The nanobody covered a patch of an acylphosphatase from Alphaproteobacteria, where two loops presented exposed backbone alongside valine, tryptophan, proline and leucine side chains. Arginines from the neighbouring strands and a helix bordered this largely nonpolar surface.

Target sequence: MPETAIHVYIEGRVQGVWFRGWTQKQAVKLGLSGWVRNLSDGRVEAVFAGEPAKVDTMLSLCRKGPPLARVDNITTSETDAPAGAGFETRPTT

Starting nanobody sequence: QVQLQESGGGLVQAGGSLRLSCAASGSISRIDSMGWYRQAPGKEREFVATIRSSGKTDYADSVKGRFTISRDNAKNTVYLQMNSLKPEDTAVYYCAVVATLPGTEDDEYQYWGQGTQVTVSS

Residues are numbered sequentially along each chain, without an antibody numbering scheme. All the structures and outcomes below were predicted by computation, and none was tested in the laboratory. Each trial was compared with the best design so far, called the parent, and its changes were kept only where stated.

## Trial 1: D32N and S33T

In the binder's CDR1, D32 rested against target G16, while S33 hydrogen-bonded to the G16 backbone through both its own backbone and its hydroxyl. D32N with S33T was predicted to improve binding, and the variant became the parent. Those contacts survived, T33 also reached target V17 and L68, and binder E108 gained a backbone hydrogen bond to target W18. Threonine's extra methyl probably added packing, although N32 may have contributed.

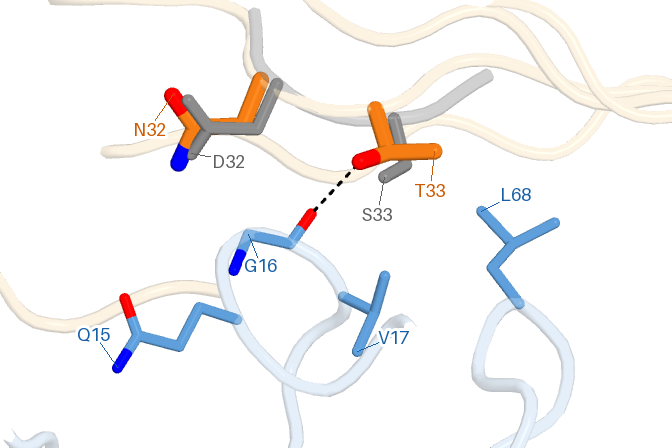
S33T and D32N near target G16, V17 and L68, with old side chains gray, new ones orange and target residues blue. Dashes in these pictures mark polar contacts in a single prediction; some don't hold up in repeat predictions, and the text doesn't count them.

## Trial 2: T50Y and D107L

T50Y enlarged a CDR2 residue lying against target R13, and D107L replaced a CDR3 residue that grazed target T89. The pair was predicted to be severely harmful. No reliable binding arrangement emerged, possibly because tyrosine was too bulky for position 50.

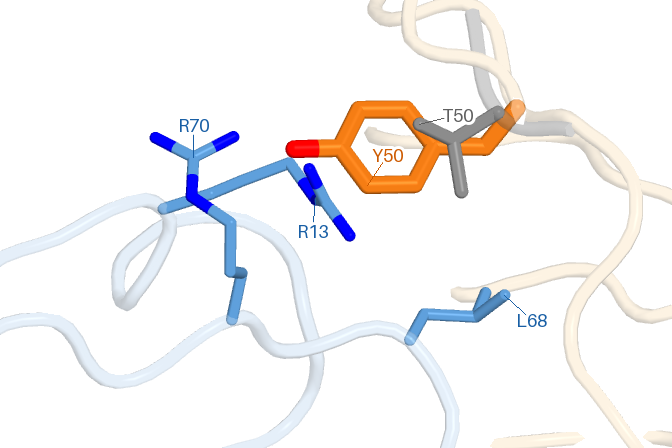
T50Y overlaid on the parent's pose, beside target R13, L68 and R70.

## Trial 3: T50Y and R52Y

T50Y was next paired with R52Y. Both original residues touched target R13, and binder R52 held its positive charge close to target R13 and R70. The variant was far inferior by the score and could not be placed with confidence. Any relief of charge repulsion was apparently outweighed, perhaps by crowding from the rings.

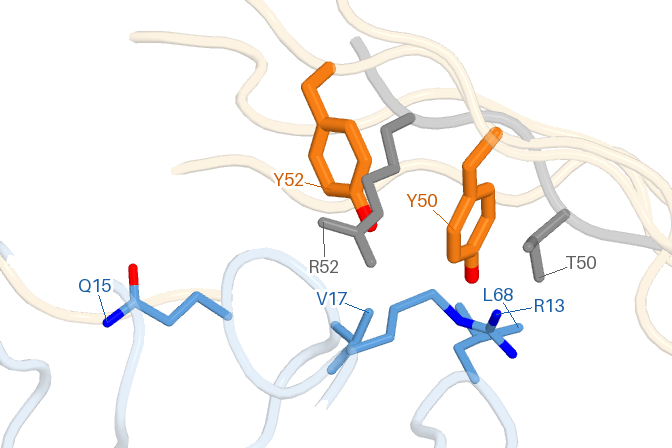
T50Y and R52Y with target R13, Q15, V17 and L68.

## Trial 4: T33L and R52G

T33L replaced the threonine that bonded to target G16 and touched V17 and L68, while R52G removed a side chain beside target R13. These changes were predicted to impair binding greatly. The complex was too uncertain to interpret, though leucine lacks threonine's hydroxyl and may have needed too much room.

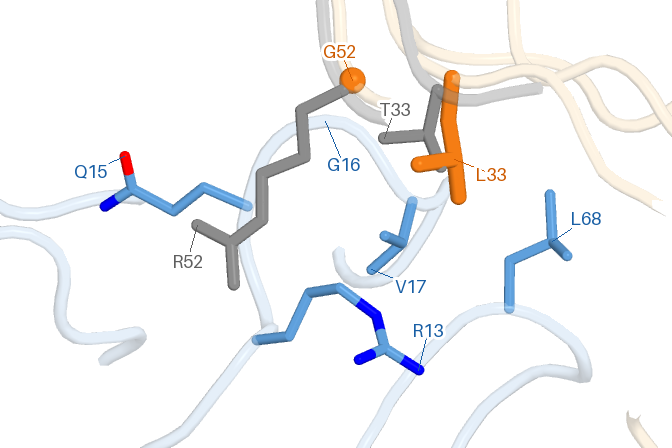
T33L and R52G overlaid on the parent's pose, near target R13, G16, V17 and L68.

## Trial 5: T50N and D106Y

T50N altered the residue against target R13, and D106Y replaced a CDR3 aspartate whose backbone bonded to target R20. The combination was predicted to be strongly deleterious. No dependable structure resulted. Losing an acid near an arginine was a plausible cost, but it could not be separated from the effect of T50N.

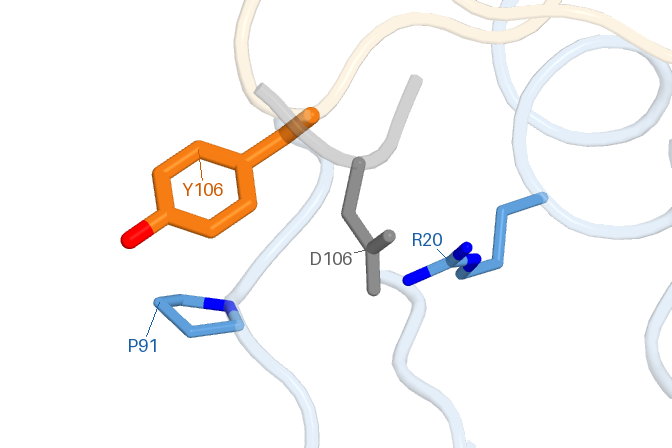
D106Y beside target R20 and P91.

## Trial 6: V98F and Y109H

In CDR3, V98 sat against target G16, V17 and W18, whereas Y109 only brushed W18. V98F with Y109H was predicted to diminish binding sharply. The binder's position became uncertain, perhaps because phenylalanine could not fit where valine had met the target loop.

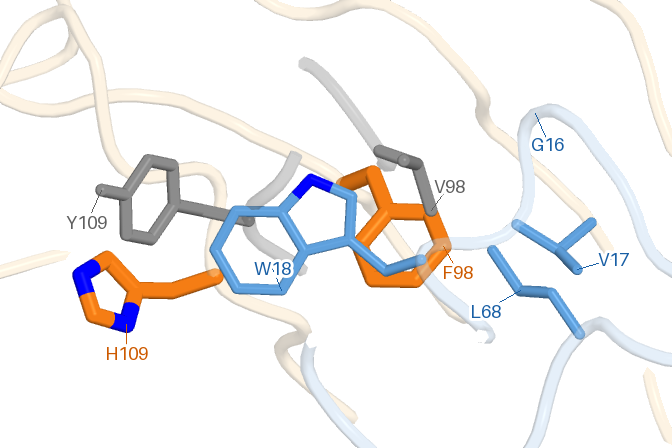
V98F and Y109H with target G16, V17, W18 and L68.

## Trial 7: T100I and Q110F

Also in CDR3, T100 had no lasting target contact, while Q110 lay against target W18 and P67. T100I with Q110F was predicted to boost binding greatly, and both changes were carried forward. F110 kept those partners and added target L68, which binder T50 now touched too, although V98 lost its packing against target G16 and E108 its hydrogen bond there. Since I100 still made no steady contact, the likelier source of the gain was the phenyl ring covering nonpolar surface.

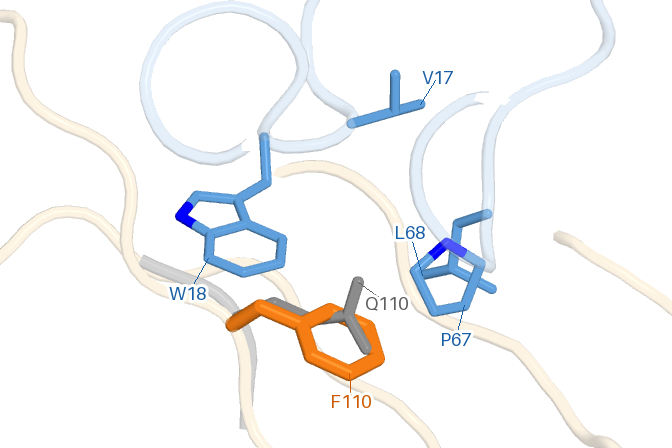
Q110F among target V17, W18, P67 and L68.

## Trial 8: V98M and E108I

V98M lengthened the side chain against target V17 and W18. E108I replaced a glutamate that touched target G16, hydrogen-bonded with W18 and formed a salt bridge with R20. The result was far inferior by the score, with no trustworthy pose. Isoleucine could supply neither the charge nor the side-chain hydrogen bond, a likely penalty regardless of how methionine fitted.

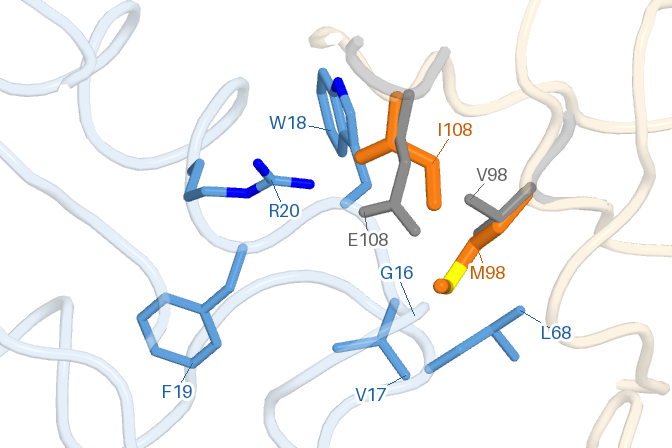
V98M and E108I overlaid on the parent's pose, near target G16, V17, W18 and R20.

## Trial 9: G35N and F110Y

G35N added a side chain where CDR1 skimmed target L68, and F110Y added a hydroxyl to the ring against target W18, P67 and L68. Together they were predicted to be very harmful. The contacts could not be established, but either change might have forced a polar group into a cramped, nonpolar space.

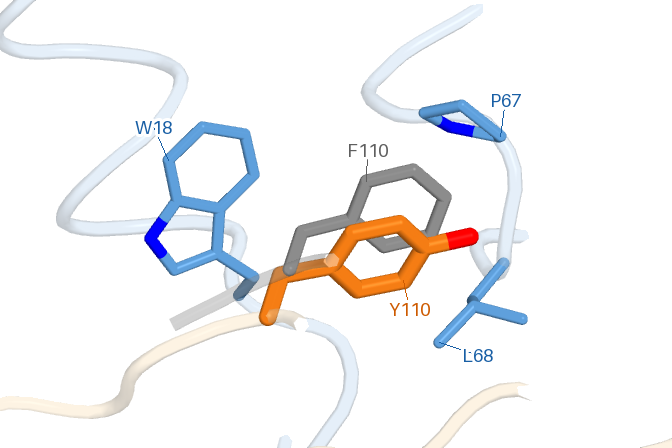
F110Y beside target W18, P67 and L68.

## Trial 10: R52D and Y109H

R52D reversed the charge of the residue against target R13, and Y109H altered a marginal contact with target W18. The pair was predicted to be beneficial and gave the new parent. D52 made no stable target contact, and H109 remained peripheral. Binder T50 gained a hydrogen bond to target R13, while E108 regained its bond to target G16 and lost the one from its own backbone to W18. Relief of repulsion between the arginines was the likely reason. The acceptance of H109 here also pointed toward V98F as the problem in trial 6.

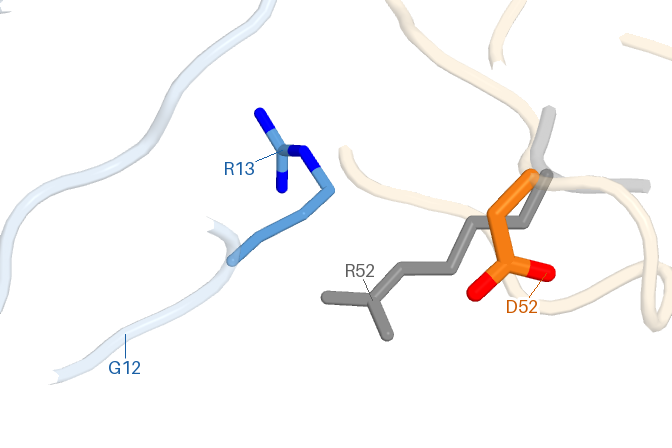
R52D near target G12 and R13.

## Trial 11: N32Y and F110S

N32Y put a large ring at a position touching target G16, while F110S took one away from target W18, P67 and L68. This was predicted to impair binding severely, and no convincing complex was found. Serine was probably too small and polar to cover that surface, although Y32 could also have interfered.

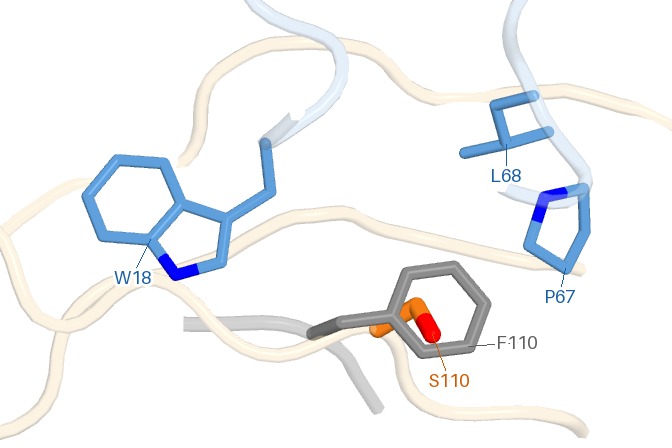
F110S with target W18, P67 and L68.

## Trial 12: A96S and V98S

In CDR3, A96 contacted target L68, and V98 contacted target V17 and W18. A96S with V98S was predicted to be highly deleterious. S96 scarcely reached L68, and S98 kept V17 but traded packing against W18 for a hydrogen bond to its backbone. The new bond apparently failed to repay the lost nonpolar contact and the cost of removing water from the hydroxyls.

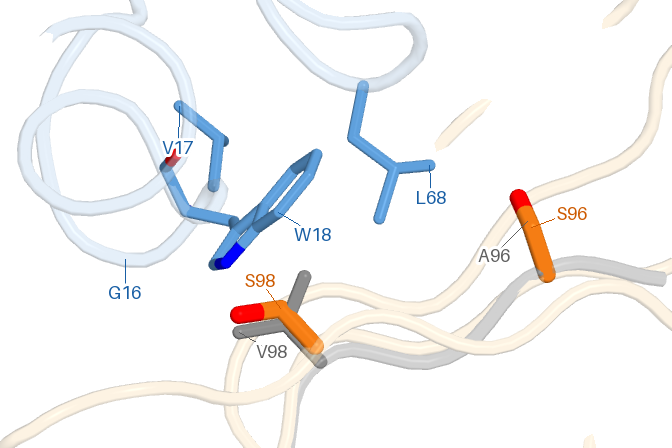
A96S and V98S near target G16, V17, W18 and L68.

## Trial 13: N32Y and F110D

N32Y, beside target G16, was now combined with F110D, at the contact with target W18, P67 and L68. The variant was far inferior by the score, and its placement was unresolved. Burying a carboxylate against nonpolar groups was probably costly, but because trial 11 also contained N32Y, neither trial isolated position 110.

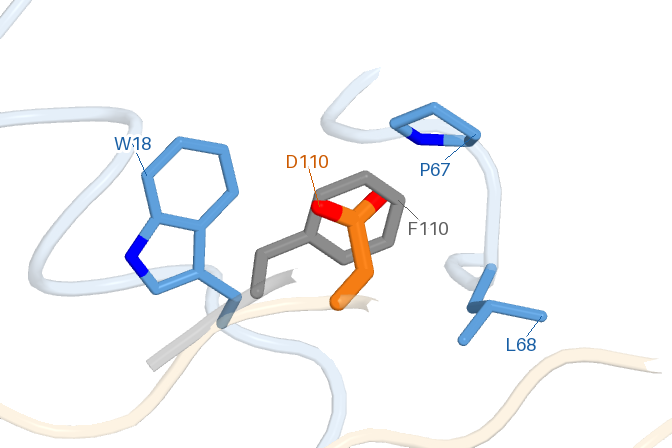
F110D beside target W18, P67 and L68.

## Trial 14: G35K and E108L

G35K introduced a long, charged side chain at a glancing contact with target L68. E108L replaced the glutamate that bonded to the backbone of target G16 and W18 and paired with R20. The changes were predicted to diminish binding greatly, leaving no reliable pose. As in trial 8, a nonpolar residue could not reproduce the glutamate's bonds, and lysine may have added crowding.

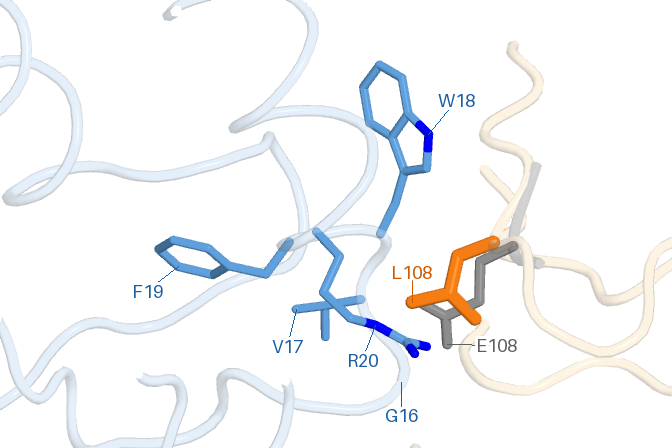
E108L overlaid on the parent's pose, near target G16, W18 and R20.

## Trial 15: T33S and D106E

T33S removed a methyl from the residue contacting target G16, V17 and L68, and D106E lengthened an acid that formed a salt bridge with target R20. The pair was predicted to be neutral, so the parent stayed. S33 kept its G16 bonds but lost the packing, while E106 held R20 and added a hydrogen bond to target T92. Binder T50 lost its R13 bond and L68 contact, and E108 exchanged its G16 bond for another with W18. Gains and losses may have cancelled.

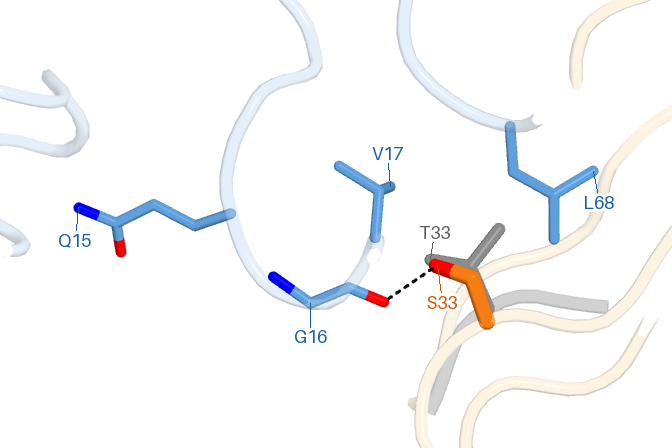
T33S with target Q15, G16, V17 and L68.

## Trial 16: D106E and E108N

D106E and E108N altered both acids paired with target R20, of which E108 also bonded to the backbone of target G16 and W18. The variant was inferior by the score. E106 preserved its R20 contacts, but N108 merely rested against W18. Since D106E had appeared in a neutral pair, the shorter, uncharged asparagine was the likelier cause.

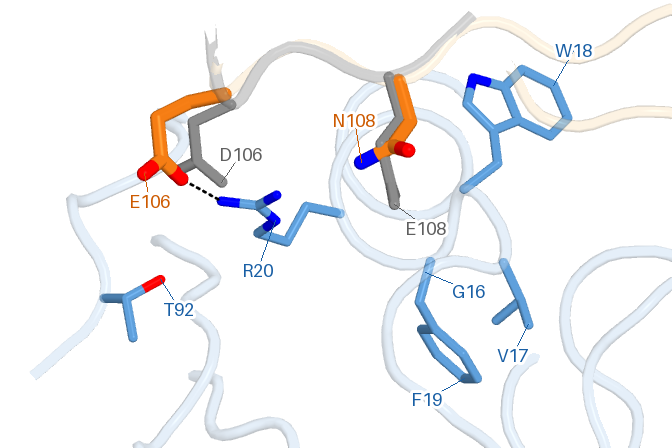
D106E and E108N near target G16, W18, R20 and T92.

## Trial 17: V98I and D106Y

V98I enlarged the residue against target V17 and W18, and D106Y replaced an aspartate bonded to target R20. This was predicted to be strongly harmful. I98 added contact with target L68, but Y106 lost both the salt bridge and the backbone hydrogen bond to R20, and binder E108 again swapped its G16 bond for one with W18. The loss at R20 probably dominated, consistent with trial 5.

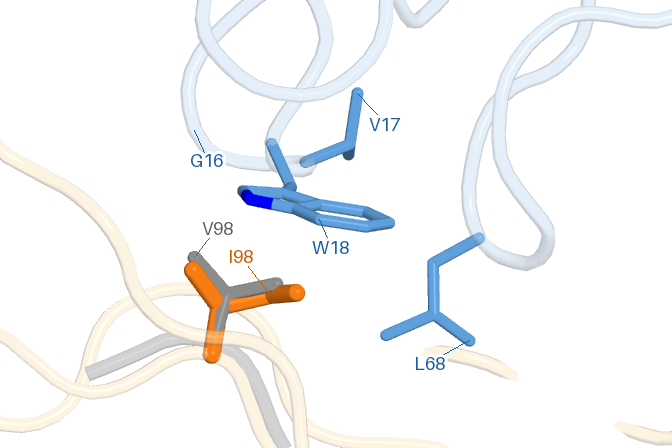
V98I among target G16, V17, W18 and L68.

## Trial 18: T33V and F110L

T33V replaced the hydroxyl bonded to target G16 with a methyl, and F110L replaced the ring against target W18, P67 and L68. The pair was predicted to impair binding. V33 kept its packing and backbone bond but lost the side-chain bond, while L110 no longer reached L68. Either loss could have accounted for the decline.

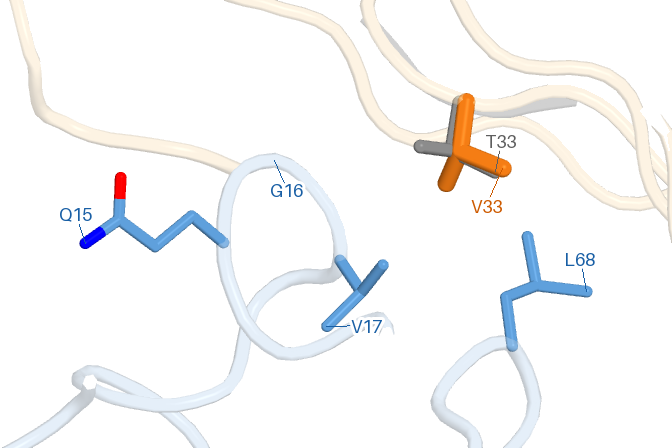
T33V beside target Q15, G16, V17 and L68.

## The resulting design

The best design came from trial 10 and carried D32N, S33T, R52D, T100I, Y109H and Q110F. It was far superior to the starting nanobody by the score, and its interface was predicted with confidence.

Final sequence: QVQLQESGGGLVQAGGSLRLSCAASGSISRINTMGWYRQAPGKEREFVATIDSSGKTDYADSVKGRFTISRDNAKNTVYLQMNSLKPEDTAVYYCAVVAILPGTEDDEHFYWGQGTQVTVSS

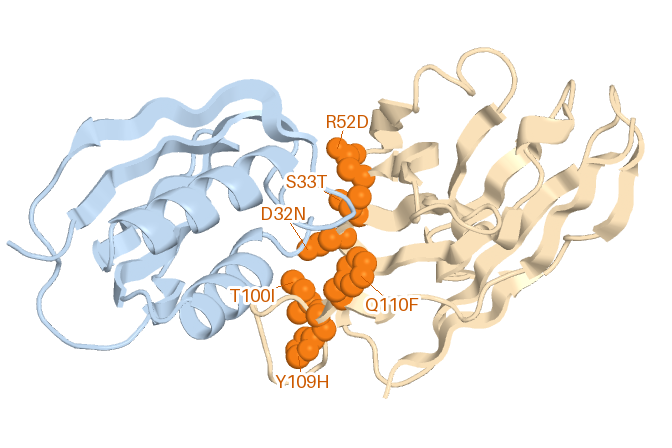
The whole final complex, with the target pale blue, the binder pale orange and side chains that differ from the start as orange spheres.

The predictions favored a close nonpolar fit over target V17, W18, P67 and L68. Phenylalanine suited binder position 110, supported by the compact A96 and V98. Framework Y37 and W112 also covered target P67, though neither was varied. At binder position 33, threonine combined packing with a hydroxyl for the target G16 backbone.

Around this core, the predictions favored acids facing the target's arginines. Binder E108 reached both R20 and the loop backbone, and either aspartate or glutamate at 106 paired with R20. On the other side, the unvaried binder D58 paired with target R13 and R70, the small T50 hydrogen-bonded to R13, and aspartate appeared preferable to arginine at 52.

Because changes came in pairs, the warnings for individual positions remained inferences. The predictions disfavored designs with added bulk at binder positions 35 or 50, an aromatic ring at 32 or 98, polar residues at 96, 98 or 110, or no acid at 106 or 108.